How does a protein grip a greasy bump with polar edges? The site here is a short helix bearing three leucines in a row, flanked by loops that offer a glutamate, two prolines and backbone groups able to make hydrogen bonds. A binder has to cover hydrocarbon without stranding polar atoms or crowding the surface.

The target is a UBP-type domain-containing protein from Streptomyces, possibly just one domain of it: MTLHADPHLALVRPVQPLTPEGCQECLLLGSPWVHLRLCLTCGHVGCCDSSPNKHARRHAAADAHPIVQSFQPGEEWRWCYVHEAFV

The binder is a nanobody, which starts as: EVQLQASGGGFVQPGGSLRLSCAASGSTSDVFAIGWFRQAPGKEREFVSAIALRYPGISYYADSVKGRFTISRDNSKNTVYLQMNSLRAEDTATYYCAPRYGGPYARRKTYWGQGTQVTVSS

Predicted complex (target, then binder):
């Protein structure tokens, strides 16, 4: 796996998950998700692109926080929604 | 085992305000959030707003009410409020509050109760 050199990595902060139980919006709405992503800028936990609502991507666009990390156990990869690449 | 009672509806002119209350009794330990929903005659029930019980500052609004409605919680009274400002005729509906539970793919059955009527008319 080749990691993209991405200037958006400057937006990464030490964060804690805001809703460790699951996707923030899905939990409030009562909607399902498939997998979870952690926003590395603010700690938002959102549902992945395979999920009906795609809240992680929506958050990334709305708040200009393009860098996420997988929030699945045993997965540590990071992704940039702007460049569509692992970082 | 949580029981929710919605109240505070009434008649109001366009541009007016109302505050709805959702009083909780019983245990909320397994409840992630309390949400407000509304249903106008002949329409499907729709989401209005919700507030998380254990994560301060986490709330969510339907686009149609953003900037006009504010959800809040009074932990000392175990009550969630919906402040509705700048009301419009299209806000006329029966308003319900309901618990939201955690889980990746499942919801518990929602018992909607009687709700509280909001009527916005000149």
């Amino acid at each position: 796996m080749t990691l993209h050199a991405d200037p958006h990595l400057a937006l990464v902060r030490p964060v804690q998950p805001l809703t460790p139980e699951g996707c923030q919006e899905c939990l409030l709405l009562g909607s399902p998700w498939v997998h979870l992503r952690l926003c590395l800028t603010c700690g938002h936990v959102g549902c992945c692109d395979s999920s009906p609502n795609k809240h992680a991507r929506r958050h990334a666009a709305a708040d200009a926080h393009p860098i996420v990390q997988s929030f699945q156990p045993g997965e540590e990869w990071r992704w940039c929604y702007v460049h569509e690449a692992f970082v | 085992e949580v029981q929710l009672q919605a109240s505070g509806g009434g008649f109001v002119q366009p541009g007016g305000s109302l505050r709805l209350s959702c009083a909780a009794s019983g245990s909320t330990s397994d409840v992630f959030a309390i949400g407000w929903f509304r249903q106008a005659p002949g329409k499907e029930r729709e989401f209005v707003s919700a507030i998380a019980l254990r994560y301060p500052g986490i709330s969510y609004y339907a686009d149609s009410v953003k900037g006009r409605f504010t959800i809040s919680r009074d932990n000392s009274k175990n009550t969630v409020y919906l402040q509705m400002n700048s009301l419009r005729a299209e806000d006329t509906a029966t308003y319900y509050c309901a618990p939201r539970y955690g889980g990746p793919y499942a919801r518990r059955k929602t018992y909607w109760g009687q709700g509280t009527q909001v009527t916005v008319s000149s």

Numbering runs sequentially along each chain, not by an antibody scheme. Every structure and verdict here is a computer model's estimate, and none is a laboratory measurement.

At the start, the binder's CDR2 loop lies along target residues Leu18 to Gln24, while its CDR1 residue Phe32 and framework residues Phe47 and Tyr60 meet the helix leucines. Each round makes one swap in the best design so far and is judged against that design.

In CDR3, the binder's Arg100 only grazes the target's Leu27, Leu28, Leu29 and Gly30. What happens when R100Q trades its charge for a neutral amide?

Prediction: Affinity is about level, and the starting design stays. Gln100 makes a hydrogen bond to the backbone of target Leu28, while binder Tyr55 loses its contact with target Leu18. The gain and the loss may cancel.

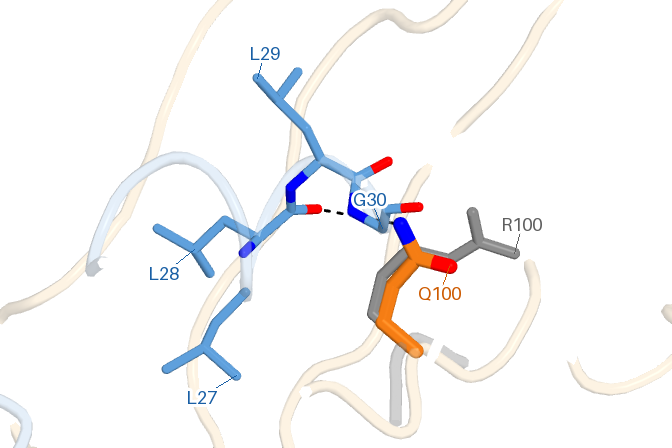
R100Q beside target Leu27 to Gly30, with the old side chain gray, the new one orange and target residues blue, as in all the close-ups. The close-ups each come from a single predicted structure, whose polar contacts are dashed; a bond that most other predictions lack is treated as absent in the text.

How does an aromatic ring, R100Y, fare in the same lightly touching position?

Prediction: Affinity is far lower, so arginine stays. The model cannot place this binder with confidence. A broad, stiff ring may fit poorly at the end of the helix, where a flexible chain can adapt.

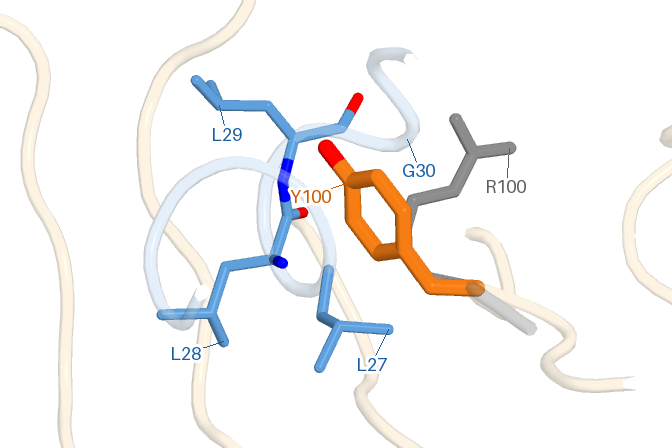
R100Y laid onto the earlier pose, near target Leu27 to Gly30.

With target leucines so close to Arg100, what about a small hydrophobic side chain, R100V?

Prediction: Affinity comes out lower, with no reliable pose, and the swap is dropped. Valine is short and has no polar tip, so the position may call for the reach and hydrogen bonding that arginine and glutamine share.

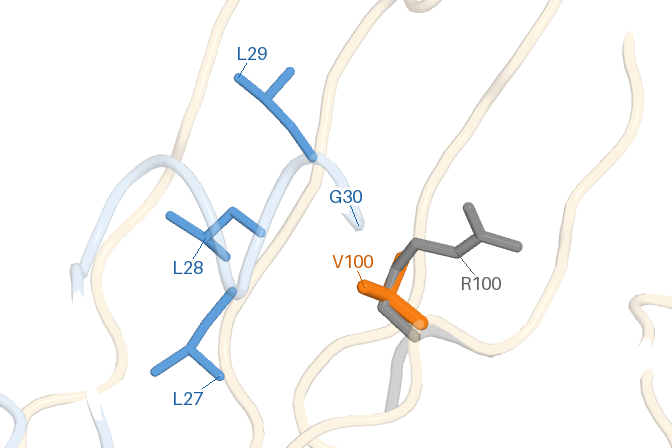
R100V superposed on the earlier pose, with target Leu27 to Gly30.

Further along CDR3, the binder's Thr110 makes no lasting contact with the target. Does T110I, which keeps the branched shape but loses the hydroxyl, make a difference?

Prediction: Affinity is higher, and T110I is carried forward. Ile110 has no steady contact either, but binder Arg100 gains a hydrogen bond to the backbone of target Leu29. The effect is presumably indirect, perhaps through the way CDR3 sits.

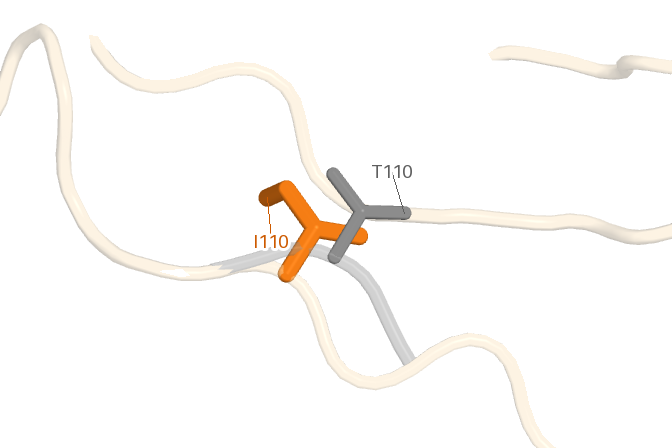
T110I, with no target residue near enough to draw.

The binder's Arg54, in CDR2, forms a salt bridge with target Glu21. What follows when R54L puts hydrocarbon there?

Prediction: Affinity drops steeply and no dependable pose emerges, so Arg54 stays. Leucine can neither balance the carboxylate's charge nor donate a hydrogen bond to it, which likely costs the binder an anchor.

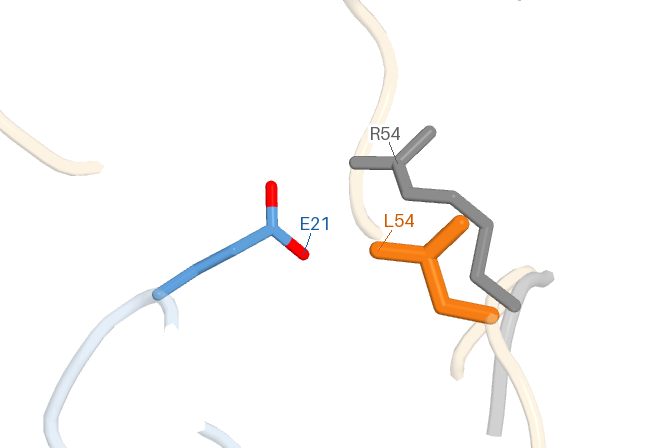
R54L placed on the earlier pose, opposite target Glu21.

Also in CDR2, the binder's Ile58 rests against target Gln24. What does I58L do by moving the branch one carbon outward?

Prediction: This design has higher affinity and becomes the best so far. Leu58 keeps Gln24 and also reaches target Leu28, one helical turn along. The two side chains are isomers, so the benefit probably comes from shape, with leucine spanning both neighbors on that face of the helix.

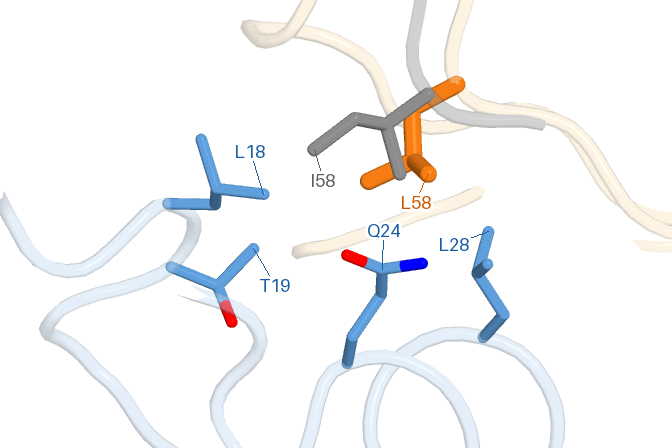
I58L among target Leu18, Thr19, Gln24 and Leu28.

The binder's Ala50 touches that same target Leu28. What comes of adding two methyl groups with A50V?

Prediction: Affinity is lower, and alanine is kept. Val50 still meets Leu28, but binder Tyr60 no longer does. The extra bulk seems to disturb the packing around this leucine while gaining no new partner.

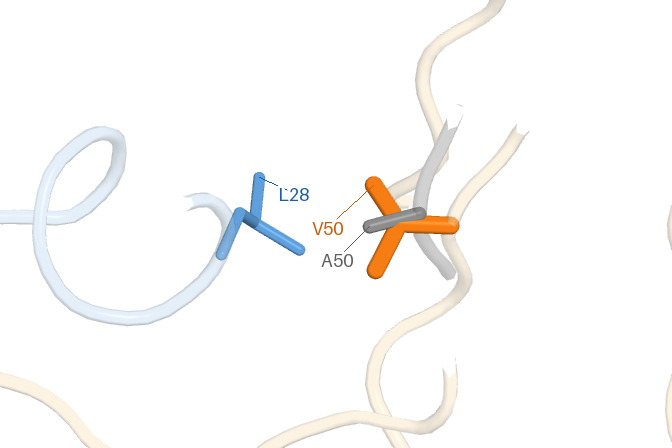
A50V next to target Leu28.

And if A50F replaces the alanine methyl that meets target Leu28 with a full aromatic side chain?

Prediction: Affinity falls much lower, the pose is uncertain, and the swap is discarded. Taken with valine, this suggests there is little spare room at position 50, however well a ring might otherwise pair with leucine.

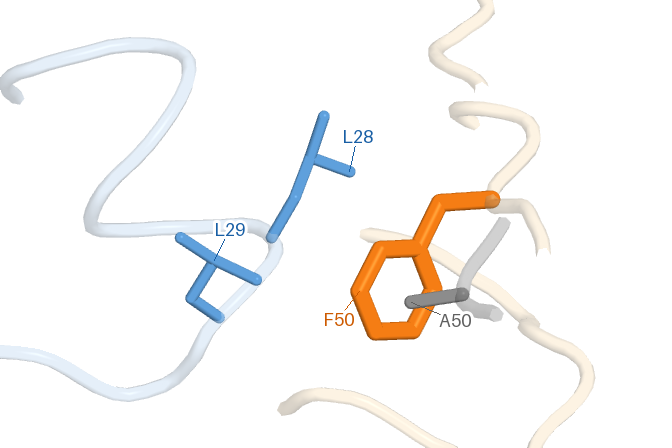
A50F near target Leu28 and Leu29.

In CDR3, the binder's Ala106 lies against target Ser31 and Pro32. How does the design respond when A106G removes its methyl?

Prediction: Affinity declines, so Ala106 remains. Gly106 has no steady contact. The binder's Ala33 and Arg100 both let go of target Leu28, and Arg100 loses its bond to target Leu29, although binder Tyr60 picks up target Glu25. Losing the methyl and freeing the backbone may together loosen CDR3.

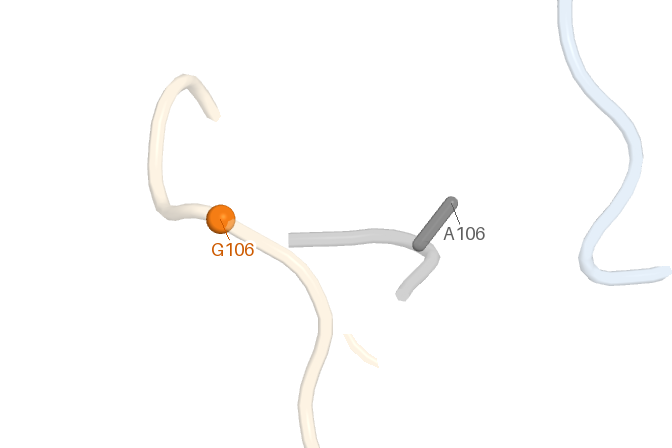
A106G with the old binder laid onto the new pose and no target residue close enough to show.

In CDR1, the binder's Phe32 sits on target Leu27 and Leu28. What is the effect of F32L, a smaller side chain that is still hydrophobic?

Prediction: Affinity rises, and F32L joins the best design so far. Leu32 contacts target Glu21 and Leu27. Binder Tyr55 gains a hydrogen bond to the Glu21 backbone and a contact with Leu27, while binder Phe47 leaves target Leu29. Removing the ring may let CDR2 settle more snugly.

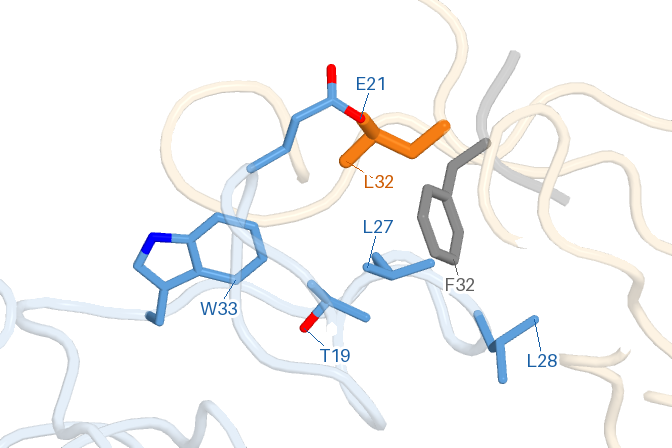
F32L with target Thr19, Glu21, Leu27, Leu28 and Trp33.

The binder's Ala52, in CDR2, just brushes target Leu27 and Leu28. What does the long, pliable side chain of A52M bring?

Prediction: Affinity is much lower, with no convincing placement of the binder, and alanine stays. Light contact need not mean an empty pocket, and methionine probably needs more space than the helix leaves.

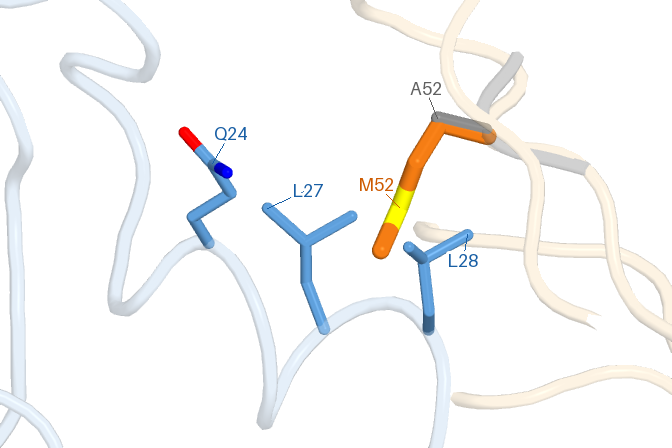
A52M overlaid on the earlier pose, by target Gln24, Leu27 and Leu28.

In CDR3, the binder's Gly102 skims target Cys26, Gly30, Ser31 and Trp33. How does it take a branched side chain, G102I?

Prediction: Affinity is sharply lower, and glycine is retained. Ile102 only grazes target Glu21. Binder Leu32 and Tyr55 lose their contact and backbone bond, respectively, with Glu21, and binder Ala33 leaves target Leu28. Framework contacts with target Glu25 and Leu29 return, suggesting that the added bulk shifts the whole binder.

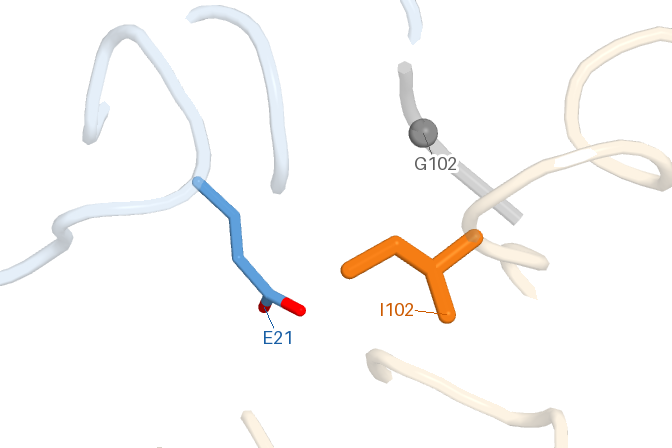
G102I near target Glu21, with the old binder laid onto the new pose.

The binder's Ala50 still meets target Leu28, but position 32 now holds leucine. What does A50V do in this setting?

Prediction: Affinity is far lower this time, the model settles on no trustworthy pose, and Ala50 stays. The direction matches the earlier valine result and again points to crowding, though the contacts do not explain the larger penalty.

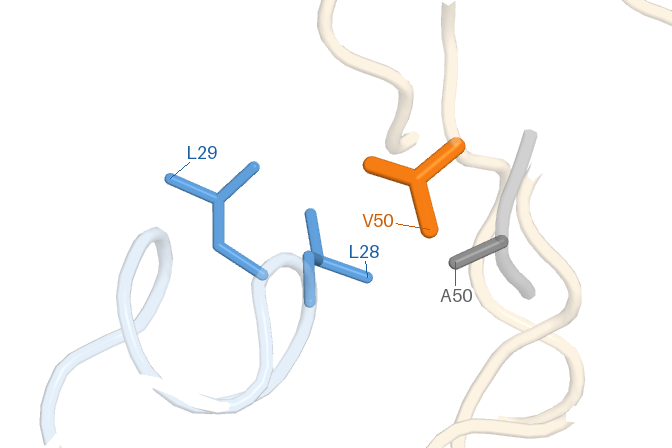
A50V in the Leu32 design, beside target Leu28 and Leu29.

The binder's Arg54 now lies against target Glu21 as well as pairing with its charge. What about a small polar replacement, R54S?

Prediction: A large fall in affinity, with no secure pose, leaves arginine in place. Serine and leucine differ in polarity yet fare alike, so the likely requirement is what both lack: a positive charge with enough reach to meet Glu21.

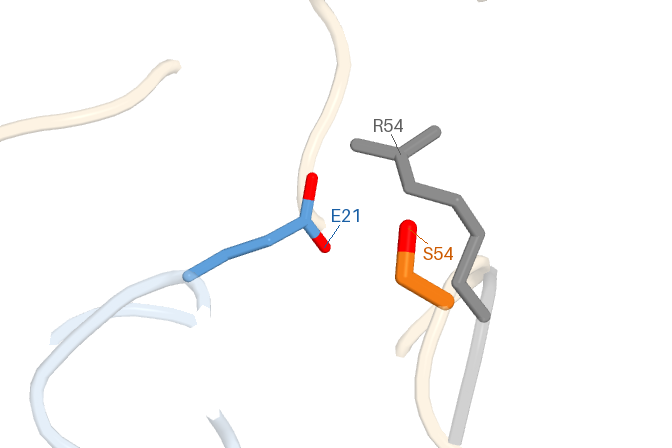
R54S set onto the earlier pose, facing target Glu21.

The binder's Arg100 now bonds to the backbone of target Leu29 and touches target Gly30. How does R100K compare, keeping the charge on a different end group?

Prediction: Affinity is far lower and the pose is in doubt, so Arg100 stays. Charge alone seems insufficient. Arginine and glutamine, which was tolerated in the starting design, both end in a flat group that donates hydrogen bonds. Lysine, tyrosine and valine may be unable to meet the target backbone in the same way.

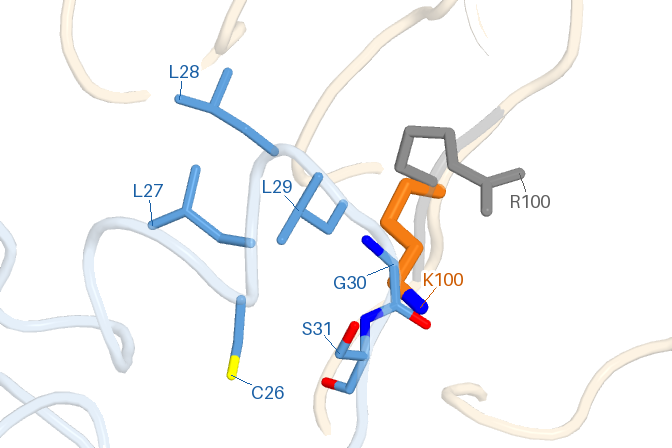
R100K mapped onto the earlier pose, along target Cys26 to Ser31.

The binder's Leu32 touches target Glu21 and Leu27. What happens when L32T makes it shorter and adds a hydroxyl?

Prediction: Affinity goes higher, and threonine is carried forward. Thr32 stays against Leu27 and forms a hydrogen bond to its backbone, while binder Arg100 gives up its contact with target Gly30. From phenylalanine through leucine to threonine, this position seems to favor less bulk, and threonine can serve both the greasy and the polar parts of Leu27.

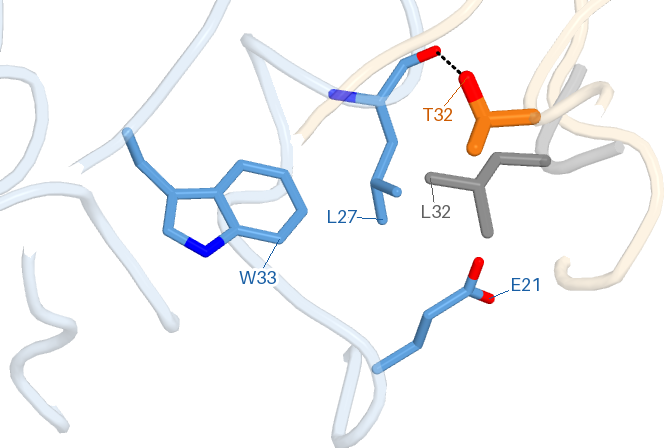
L32T with target Glu21, Leu27 and Trp33.

In CDR3, the binder's Tyr101 makes only glancing contact with target Gly30 and Ser31. What does Y101L change?

Prediction: Affinity is much lower, and tyrosine is kept. Leu101 grazes the same two residues, but binder Ala106 loses both target Ser31 and Pro32. The tyrosine may therefore support the loop shape that presents Ala106.

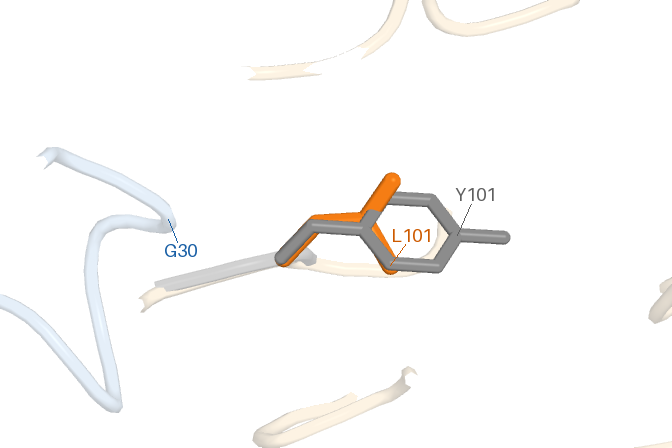
Y101L beside target Gly30.

Next door, the binder's Gly102 passes lightly over target Cys26, Leu27, Gly30, Ser31 and Trp33. What is the result of G102L, which branches further from the backbone than isoleucine does?

Prediction: Affinity ends up far lower, so glycine stays. Leu102 does nestle against target Leu27 and Trp33. But binder Gly103 loses its backbone-to-backbone hydrogen bond with target Ser31, binder Ala106 leaves Ser31, and binder Tyr55 leaves Leu27. Both bulky replacements appear to spoil a close approach that glycine allows.

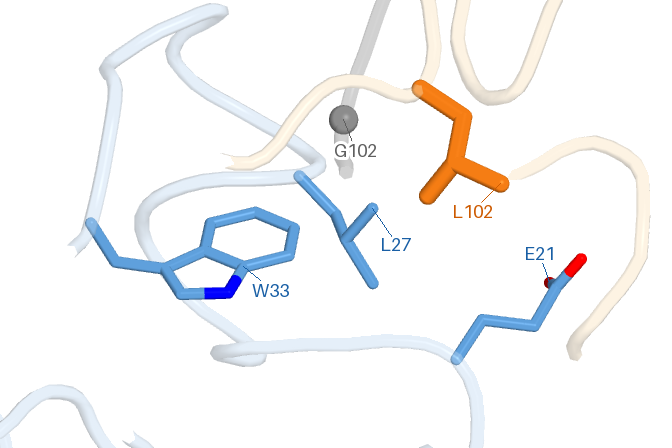
G102L with target Glu21, Leu27 and Trp33, the old binder laid onto the new pose.

In CDR2, the binder's Tyr55 covers target Thr19, Pro20, Glu21 and Leu27 and bonds to the Glu21 backbone. How does Y55T fare, with a hydroxyl on a much shorter side chain?

Prediction: Affinity is lower, and Tyr55 remains. Thr55 touches only target Thr19. The ring probably supplies the length and surface needed to bridge the target's loop and helix.

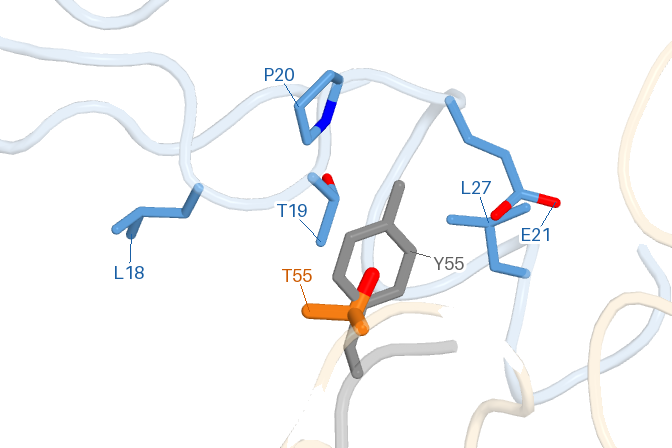
Y55T with target Leu18, Thr19, Pro20, Glu21 and Leu27.

The best design overall carries T110I, I58L and F32T, the last reached by way of leucine. Its predicted affinity is far higher than that of the start, and its interface is modelled with confidence.

Its sequence is: EVQLQASGGGFVQPGGSLRLSCAASGSTSDVTAIGWFRQAPGKEREFVSAIALRYPGLSYYADSVKGRFTISRDNSKNTVYLQMNSLRAEDTATYYCAPRYGGPYARRKIYWGQGTQVTVSS

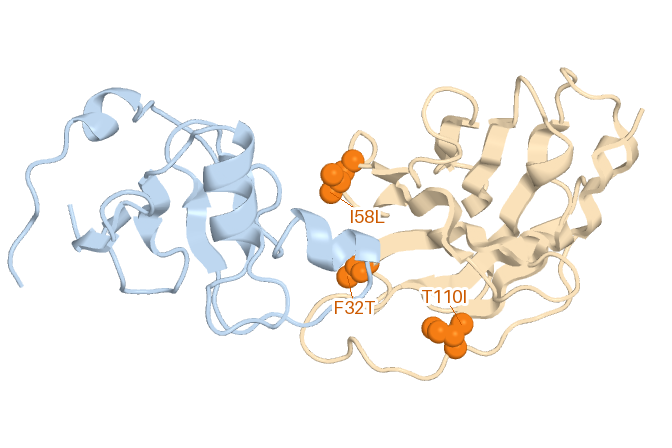
The final complex, with the target pale blue, the binder pale orange and side chains that differ from the start as orange spheres.

So what does this target want from a binder? On the target's Glu21 loop, the predictions favor a long, positive side chain at binder position 54 and a broad aromatic one at 55, supplied here by arginine and tyrosine. Along the helix they favor modest, well-fitted groups: Leu58 across target Gln24 and Leu28, Ala33 against Leu28, and Thr32 touching Leu27 while bonding to its backbone.

Beyond the helix, they favor a CDR3 that meets the target's backbone. Binder Arg100 bonds to target Leu29, binder Gly103 bonds to target Ser31, and the methyl of binder Ala106 rests on Ser31 and Pro32. Tyr101 and Ile110 appear to help indirectly, perhaps by shaping that loop.

The predictions disfavor added bulk at binder positions 50, 52 and 102, loss of the charge at 54, smaller side chains at 55, 101 and 106, and lysine, tyrosine or valine at 100. Greasy as the site is, the modelled gains come from a closer fit and well-placed hydrogen bonds, and larger hydrophobic side chains on the contact face tend to lower predicted affinity.